Designing a nanobody against a sulfurtransferase TusA family protein

The target is a sulfurtransferase TusA family protein from Acinetobacter.

Target sequence: MTDPNATFIEIDAIGKPCPMPLLMLKRAIKSAPAQQKFCLKASDPNSEIDILRYCQLQKRQCQMIKISEHELHYIIE

Starting nanobody, numbered sequentially along the chain: QVQLVESGGGLVQAEGSLRLSCLVSGDDFDDYYMGWYRQAPGKQREFVARITLFGVTRYADSVRGRFTISKDNSKKTLYLQMGSLQPEDTAVYYCRLNGWGDYWGQGTQVTVSS

Here is the predicted structure of the unmutated complex.
Amino acid sequence: MTDPNATFIEIDAIGKPCPMPLLMLKRAIKSAPAQQKFCLKASDPNSEIDILRYCQLQKRQCQMIKISEHELHYIIE
Amino acid sequence: QVQLVESGGGLVQAEGSLRLSCLVSGDDFDDYYMGWYRQAPGKQREFVARITLFGVTRYADSVRGRFTISKDNSKKTLYLQMGSLQPEDTAVYYCRLNGWGDYWGQGTQVTVSS
């Protein structure tokens, strides 16, 4: 069921080096309902490959939005 | 708690090969970036190689093409295959696991004679 007003849970991994953003996302996904959406905030651009790959394995859509040089948002549905 | 035990070091002639092993005991082997670092006498510890949770590797320029990092999840063991060894590779080699915790092994000596 898709709910256009569904709340995104924020995961704050700003300032965390790899692999922490991925590990924080993995923990959040495992502890939440299957359709829970997330906004993962990270600073380390080297996390992108791991985050996108994990989302693909979990059959979730993931879009990266660059807010600034040190702030990347991953929208995970 | 995680413990790391390196092995496979020793004395080898230039152009020789060694295989280092790092046996991991304790928690979830699958949730770590794993790597090898080395420290020569009088120098700072330097990065050698790293493998991610998904098997993506990275190498220092000085070892690219000569060293290969790998892991065996079923044996909970990290490896470093070192080929074409040179005297400049002489160092203590440390394995490192980085994840929810940051763990280092005790080190294994590699000495390359000319």

Every structure and every outcome here is computed; none is measured.

1. Round 1 makes two edits together: Phe54 to Tyr in CDR2 and Asp102 to Ser in CDR3. Phe54 packs on the target's Leu22, Asp50, Arg53, Tyr54 and Leu57, and its backbone hydrogen-bonds to Arg53. Asp102 has no steady contact with the target. Picture the target bound by the double variant: it is predicted to associate more readily than the starting design, so both edits are carried forward. The new Tyr54 keeps Leu22, Arg53, Tyr54 and Leu57 but loses its backbone bond. Nearby, binder Thr52 now hydrogen-bonds to Asp50, and Leu53 reaches Pro19. Tyrosine keeps the aromatic ring and adds a polar hydroxyl, which may suit a patch that is part greasy, part charged, but the pair can't be separated.

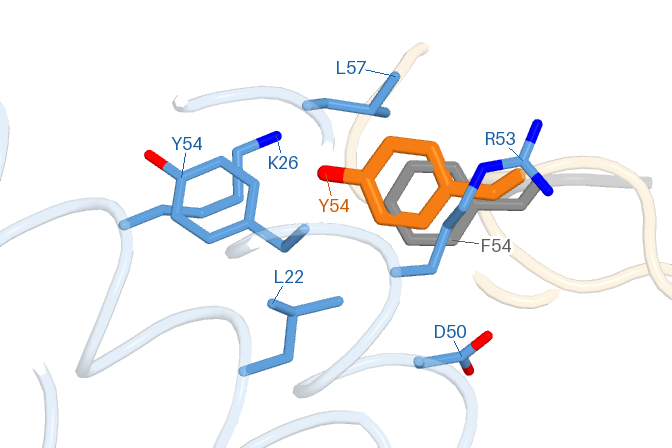
Close-up of the Phe54 to Tyr edit, with the old side chain in gray, the new one in orange, and target residues Leu22, Lys26, Asp50, Arg53, Tyr54 and Leu57 in blue. Each close-up shows one of several predicted models, with close polar atoms joined by dashes; the text follows the consensus of the predictions, so the two can differ.

2. Round 2 edits Tyr54 to Leu, in CDR2. In the incumbent, this tyrosine packs on the target's Leu22, Arg53, Tyr54 and Leu57. Taken alone, the leucine variant may well bind the target less tightly than the incumbent, by prediction, and the incumbent stays. Leu54 still packs on Leu22, Arg53 and Tyr54, adds Asp50, and regains a backbone hydrogen bond to Arg53. What goes missing is Leu57, and that lost greasy contact may be part of the cost.

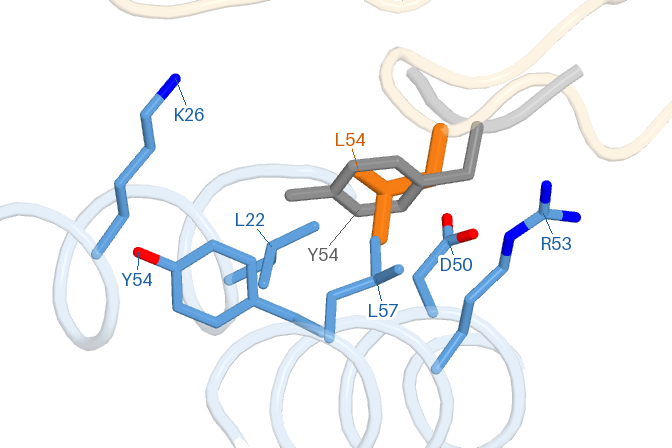
Close-up of the Tyr54 to Leu edit beside target residues Leu22, Lys26, Asp50, Arg53, Tyr54 and Leu57.

3. Round 3 pairs Thr52 to Arg, in CDR2, with Gly99 to Arg, in CDR3. Thr52 packs on the target's Asp50 and hydrogen-bonds to it. Gly99 only grazes Pro19, Met20 and Leu23. For this pair, the predicted change in affinity is a large loss, and the incumbent stays. Neither arginine settles into a position the model trusts. An arginine near Asp50 sounds attractive on charge alone, but both new side chains are much bulkier than the old ones, and that size may be hard to fit. Which edit does the harm is unknown.

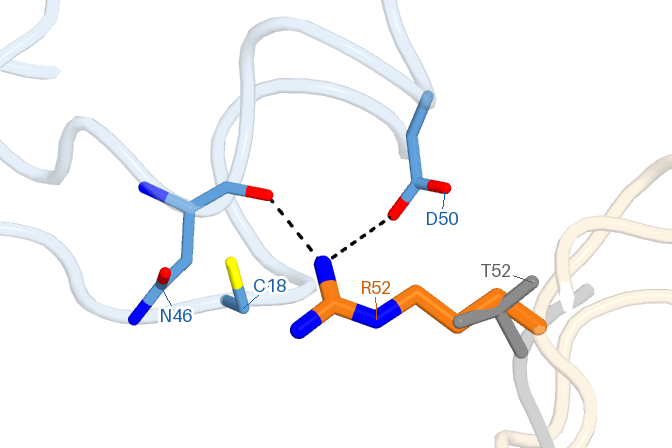
Close-up of the Thr52 to Arg edit beside target residues Cys18, Asn46 and Asp50.

4. Let's talk about Trp100 to Ile, the edit of round 4. Trp100 sits in CDR3 and packs on the target's Met20, Leu23, Met24 and Arg27. The edit is predicted to hurt binding badly, so the incumbent stays. Ile100 has no reliably modelled position. Isoleucine is greasy too, but it is smaller and has no aromatic ring, so it probably can't cover the same surface.

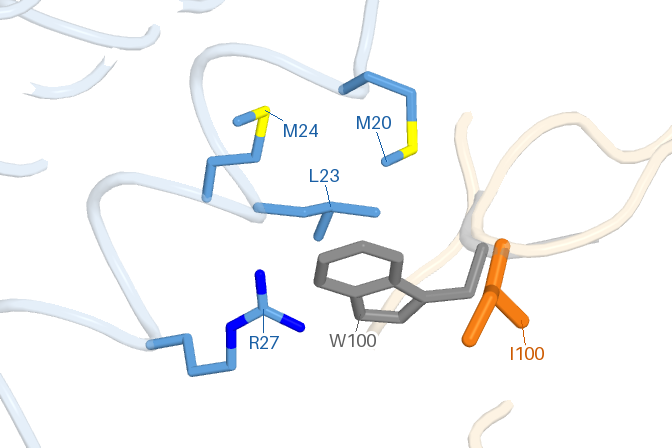
Close-up of the Trp100 to Ile edit beside target residues Met20, Leu23, Met24 and Arg27.

5. Round 5 brings Asp31 to Tyr, in CDR1, together with Leu53 to Phe, in CDR2. Asp31 packs on the target's Leu23 and forms a salt bridge with Lys26, while Leu53 packs on Pro19. Picture the target bound by this double variant: it is predicted to associate far less readily than the incumbent, which stays. Neither new side chain is placed with confidence. Tyrosine has no negative charge to offer Lys26, so losing the salt bridge is a likely contributor, though the larger Phe53 may share the blame.

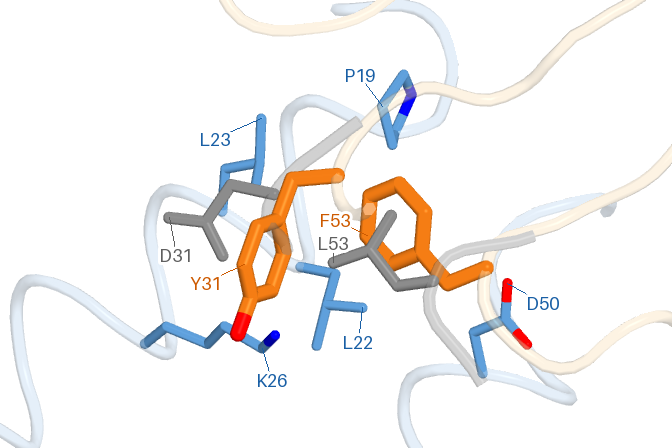
Close-up of the Leu53 to Phe and Asp31 to Tyr edits beside target residues Pro19, Leu22, Leu23, Lys26 and Asp50.

6. Round 6 returns to CDR2 with Tyr54 to Glu. The tyrosine being replaced packs on the target's Leu22, Arg53, Tyr54 and Leu57. Taken alone, the glutamate variant may well bind the target much less tightly than the incumbent, the model predicts, and the incumbent stays. Glu54 has no dependable position. Arg53 might welcome a negative charge, but Leu22 and Leu57 offer it nothing, and that mismatch may dominate.

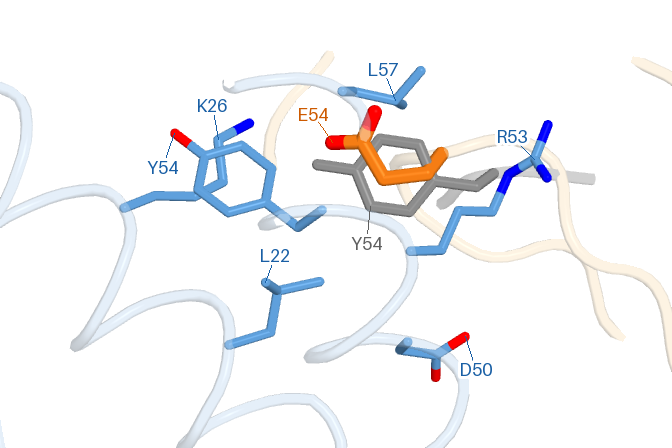
Close-up of the Tyr54 to Glu edit beside target residues Leu22, Lys26, Asp50, Arg53, Tyr54 and Leu57.

7. Round 7 puts histidine at the same place: Tyr54 to His. The starting point is again a tyrosine against the target's Leu22, Arg53, Tyr54 and Leu57. The predicted affinity shows a loss, a plain one, and the incumbent stays. His54 still packs on Arg53 and Tyr54 but no longer on either leucine. Histidine is aromatic, yet smaller and more polar than tyrosine, which may explain why the greasy contacts drop away.

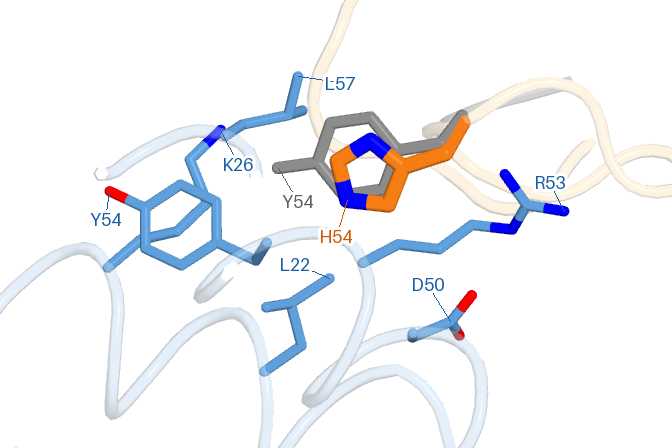
Close-up of the Tyr54 to His edit beside target residues Leu22, Lys26, Asp50, Arg53, Tyr54 and Leu57.

8. Let's talk about Tyr54 to Asn, round 8. The tyrosine's neighbors on the target are still Leu22, Arg53, Tyr54 and Leu57. This edit is predicted to hurt binding, clearly though not drastically, and the incumbent stays. The model can't place Asn54 with confidence. Asparagine is short and polar, so it likely makes a poor partner for the two leucines.

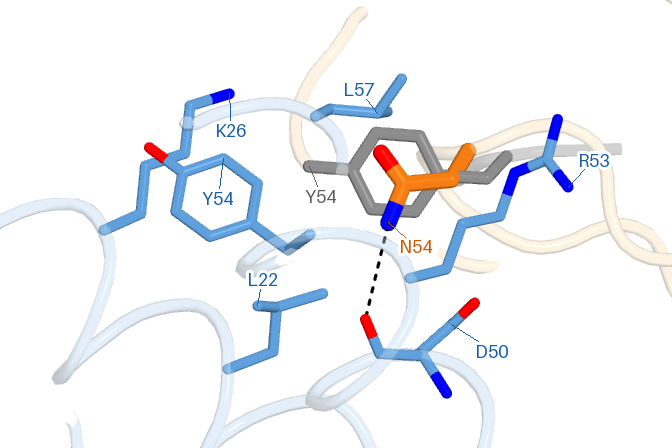
Close-up of the Tyr54 to Asn edit beside target residues Leu22, Lys26, Asp50, Arg53, Tyr54 and Leu57.

9. Round 9 edits Tyr54 to Gly, taking away the side chain that meets the target's Leu22, Arg53, Tyr54 and Leu57. Picture the target bound by the glycine variant: it is predicted to associate far less readily than the incumbent, which stays. The position of Gly54 is itself uncertain. With no side chain, glycine has almost nothing to pack with, which is probably reason enough.

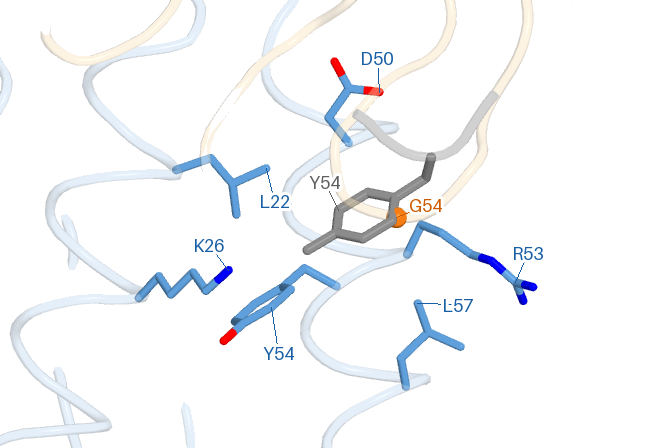
Close-up of the Tyr54 to Gly edit beside target residues Leu22, Lys26, Asp50, Arg53, Tyr54 and Leu57.

10. Round 10 edits Tyr54 to Val. Once more the old side chain packs on the target's Leu22, Arg53, Tyr54 and Leu57. Taken alone, the valine variant may well bind the target about as tightly as the incumbent, by prediction, so the incumbent stays. Val54 loses Leu22 but keeps Arg53, Tyr54 and Leu57, adds Asp50, and makes a backbone hydrogen bond to Arg53. Next door, Leu53 trades Pro19 for Leu23. Valine is small but greasy, and holding on to Leu57 may help it do what leucine did not.

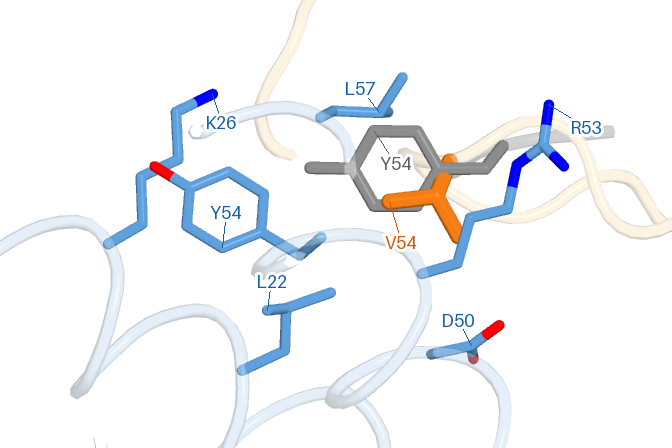
Close-up of the Tyr54 to Val edit beside target residues Leu22, Lys26, Asp50, Arg53, Tyr54 and Leu57.

11. Round 11 moves one residue along CDR2: Leu53 to Val. In the incumbent, Leu53 packs on the target's Pro19. The predicted affinity shows a gain, and Val53 is carried forward. It keeps Pro19, adds Leu22, and hydrogen-bonds to Asp50 through its backbone, as Tyr54 now does too. In exchange, binder Tyr33 gives up its hydrogen bond to Asp50, and Thr52 no longer packs there. The smaller side chain may let the loop sit closer to the target.

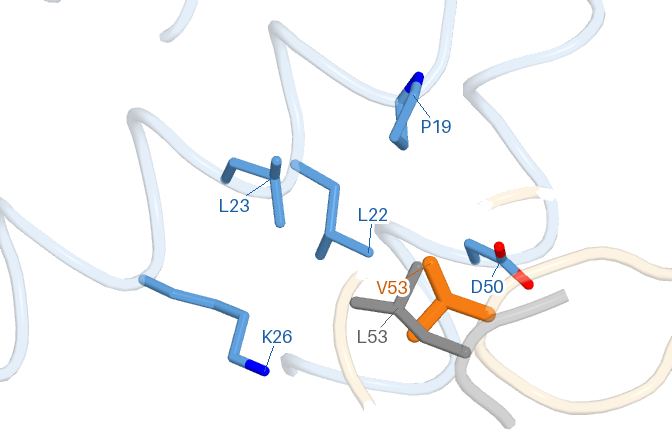
Close-up of the Leu53 to Val edit beside target residues Pro19, Leu22, Leu23, Lys26 and Asp50.

12. Let's talk about Tyr33 to Leu, the edit of round 12. Tyr33, in CDR1, packs on the target's Cys18 and Pro19. The edit is predicted to help binding by a large margin, and Leu33 is carried forward. It packs on the same two residues, while Val53 lets go of Pro19. A compact, greasy side chain may suit this nonpolar spot better than a tyrosine whose hydroxyl has no partner there, but the contacts alone don't account for so large a gain.

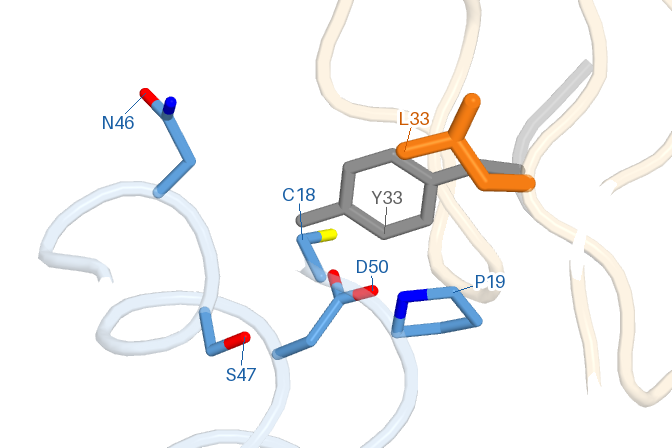
Close-up of the Tyr33 to Leu edit beside target residues Cys18, Pro19, Asn46, Ser47 and Asp50.

13. Round 13 edits Val56 to Phe, at the far side of CDR2, where the valine packs on the target's Ile49. Picture the target bound by this variant: it is predicted to associate about as readily as the incumbent, which stays. Phe56 keeps Ile49 and also reaches Arg53. The larger ring finds more to touch, yet the extra contact brings no predicted benefit, and the model doesn't show why.

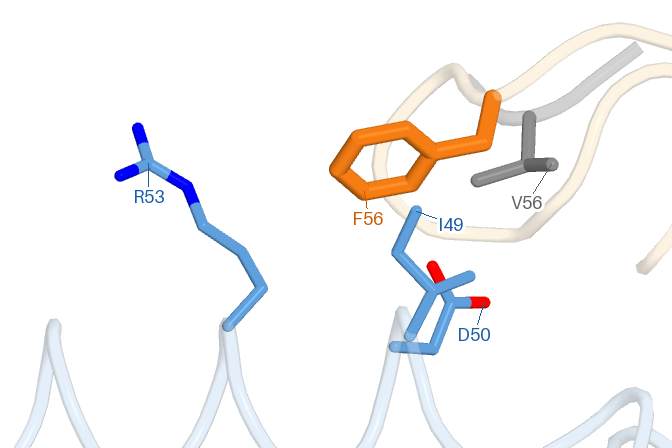
Close-up of the Val56 to Phe edit beside target residues Ile49, Asp50 and Arg53.

14. Round 14 goes back to CDR3 with Trp100 to Gln. The tryptophan packs on the target's Met20, Leu23, Met24 and Arg27. Taken alone, the glutamine variant may well bind the target less tightly than the incumbent, the model predicts, and the incumbent stays. Gln100 holds only Leu23. Glutamine is smaller and polar, so it is likely a weak match for the methionines.

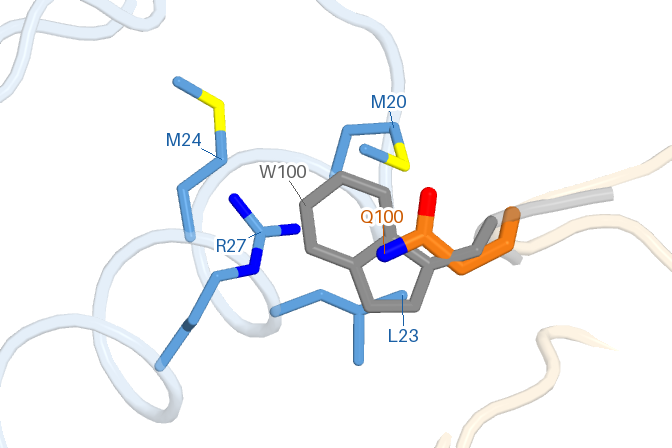
Close-up of the Trp100 to Gln edit beside target residues Met20, Leu23, Met24 and Arg27.

15. Round 15 combines two CDR2 edits, Tyr54 to Lys and Arg58 to Tyr. In the incumbent, Tyr54 packs on the target's Leu22, Asp50, Arg53, Tyr54 and Leu57 and makes a backbone hydrogen bond to Asp50. Arg58 just brushes Asn46. The predicted affinity shows a large loss, and the incumbent stays. Neither new side chain gets a trustworthy position. Lysine brings a positive charge close to Arg53, which may repel it, but the Arg58 edit can't be ruled out as a cause.

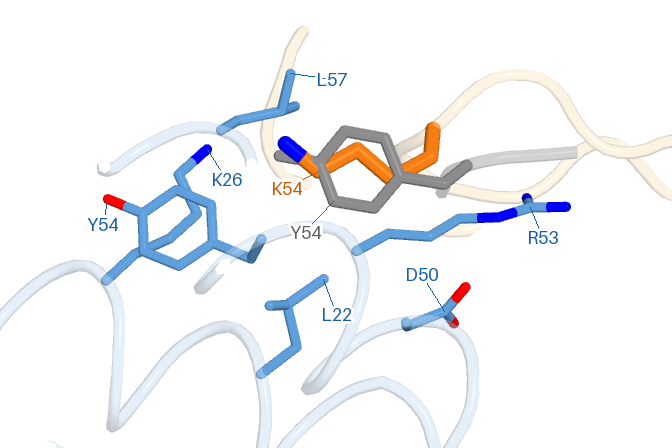
Close-up of the Tyr54 to Lys edit beside target residues Leu22, Lys26, Asp50, Arg53, Tyr54 and Leu57.

16. Let's talk about Asn98 to Ser, round 16. Asn98, in CDR3, makes only a marginal contact with the target's Pro19. The edit is predicted to leave binding about where it was, and the incumbent stays. Ser98 makes the same marginal contact. Swapping one small polar residue for another at the edge probably gives the target little to notice.

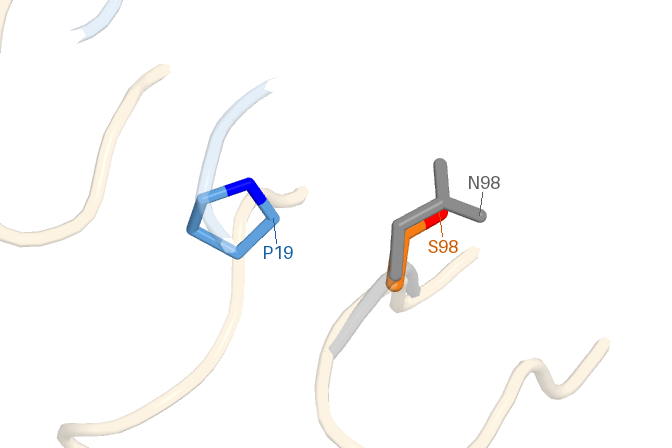
Close-up of the Asn98 to Ser edit beside target residue Pro19.

17. Round 17 pairs Leu33 to Trp, in CDR1, with Arg58 to Ser, in CDR2. Leu33 packs on the target's Cys18 and Pro19, and Arg58 lightly touches Asn46. Picture the target bound by this double variant: it is predicted to associate far less readily than the incumbent, which stays. Yet Trp33 keeps Cys18 and Pro19, adds Asn46, and hydrogen-bonds to Asp50, while Ser58 has no steady contact. The contacts don't explain so large a drop, and the two edits can't be told apart.

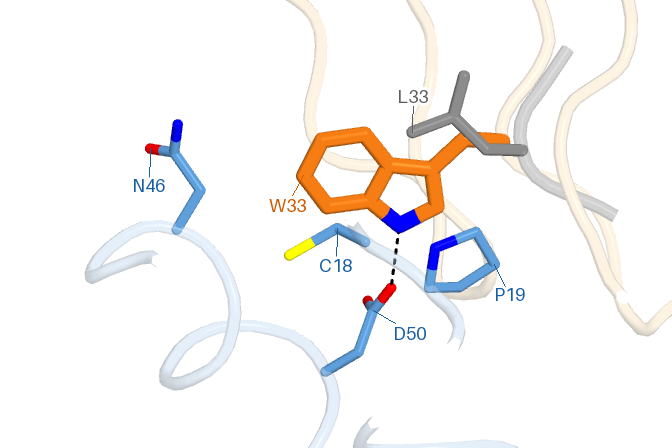
Close-up of the Leu33 to Trp edit beside target residues Cys18, Pro19, Asn46 and Asp50.

18. Round 18 tests Tyr54 to Leu again, now with Val53 and Leu33 in place. Tyr54 packs on the target's Leu22, Asp50, Arg53, Tyr54 and Leu57, with a backbone hydrogen bond to Asp50. Taken alone, the leucine variant may well bind the target less tightly than the incumbent, by prediction, so the incumbent stays. Leu54 keeps Asp50, Arg53 and Tyr54, and its backbone bonds to both Asp50 and Arg53, while Val53 returns to Pro19. Both target leucines are lost, and the missing Leu57 contact, as in round 2, may matter.

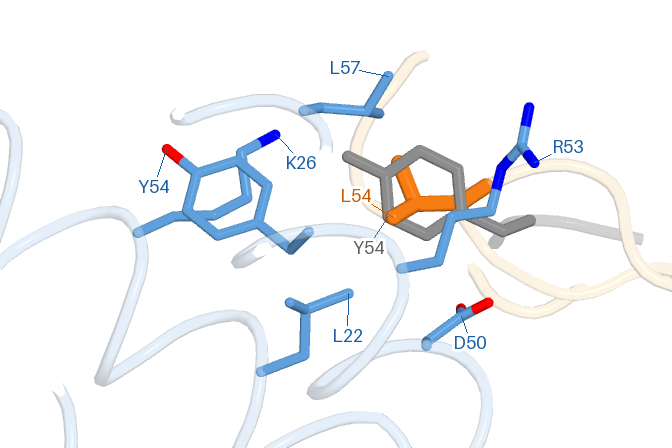
Close-up of the Tyr54 to Leu edit beside target residues Leu22, Lys26, Asp50, Arg53, Tyr54 and Leu57.

The overall best is therefore the design from round 12, carrying Tyr33 to Leu, Leu53 to Val, Phe54 to Tyr and Asp102 to Ser. It is predicted to bind far better than the starting nanobody.

Final nanobody: QVQLVESGGGLVQAEGSLRLSCLVSGDDFDDYLMGWYRQAPGKQREFVARITVYGVTRYADSVRGRFTISKDNSKKTLYLQMGSLQPEDTAVYYCRLNGWGSYWGQGTQVTVSS

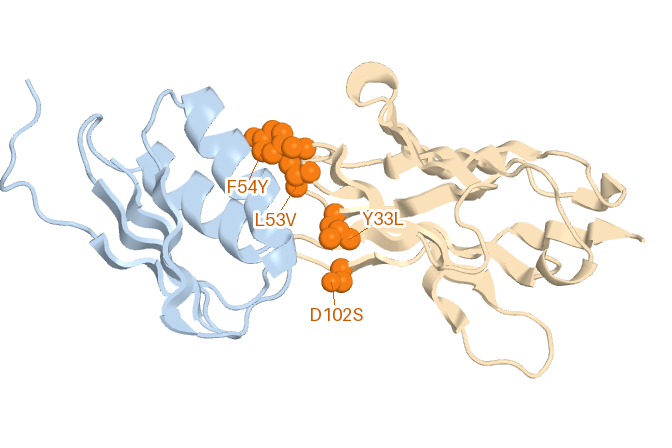
The whole final complex, with the target in pale blue, the binder in pale orange, and the side chains that differ from the start as orange spheres.

So what does this target want from a binder? The predictions favor a large aromatic at 100, where Trp covers Met20, Leu23, Met24 and Arg27; Ile and Gln both fall short. At 54 they favor Tyr, with Val about equal when tested before the later edits. Leu, His and Asn cost something there, and Gly and Glu cost a lot, as does Lys, though Lys came with a second edit. At 33, facing Cys18 and Pro19, they favor compact, greasy Leu over Tyr; Trp fares badly, but only alongside a change at 58. At 53 they favor Val over Leu.

Around these, Asp31 pairs with Lys26 and Thr52 bonds to Asp50. Both look worth keeping, although each was edited only in a pair. Position 56 accepts Val or Phe against Ile49, and position 98 tolerates Asn or Ser. What the predictions advise against is trading away greasy contact with Leu22 and Leu57 for charge, or assuming that more contacts always mean a better binder.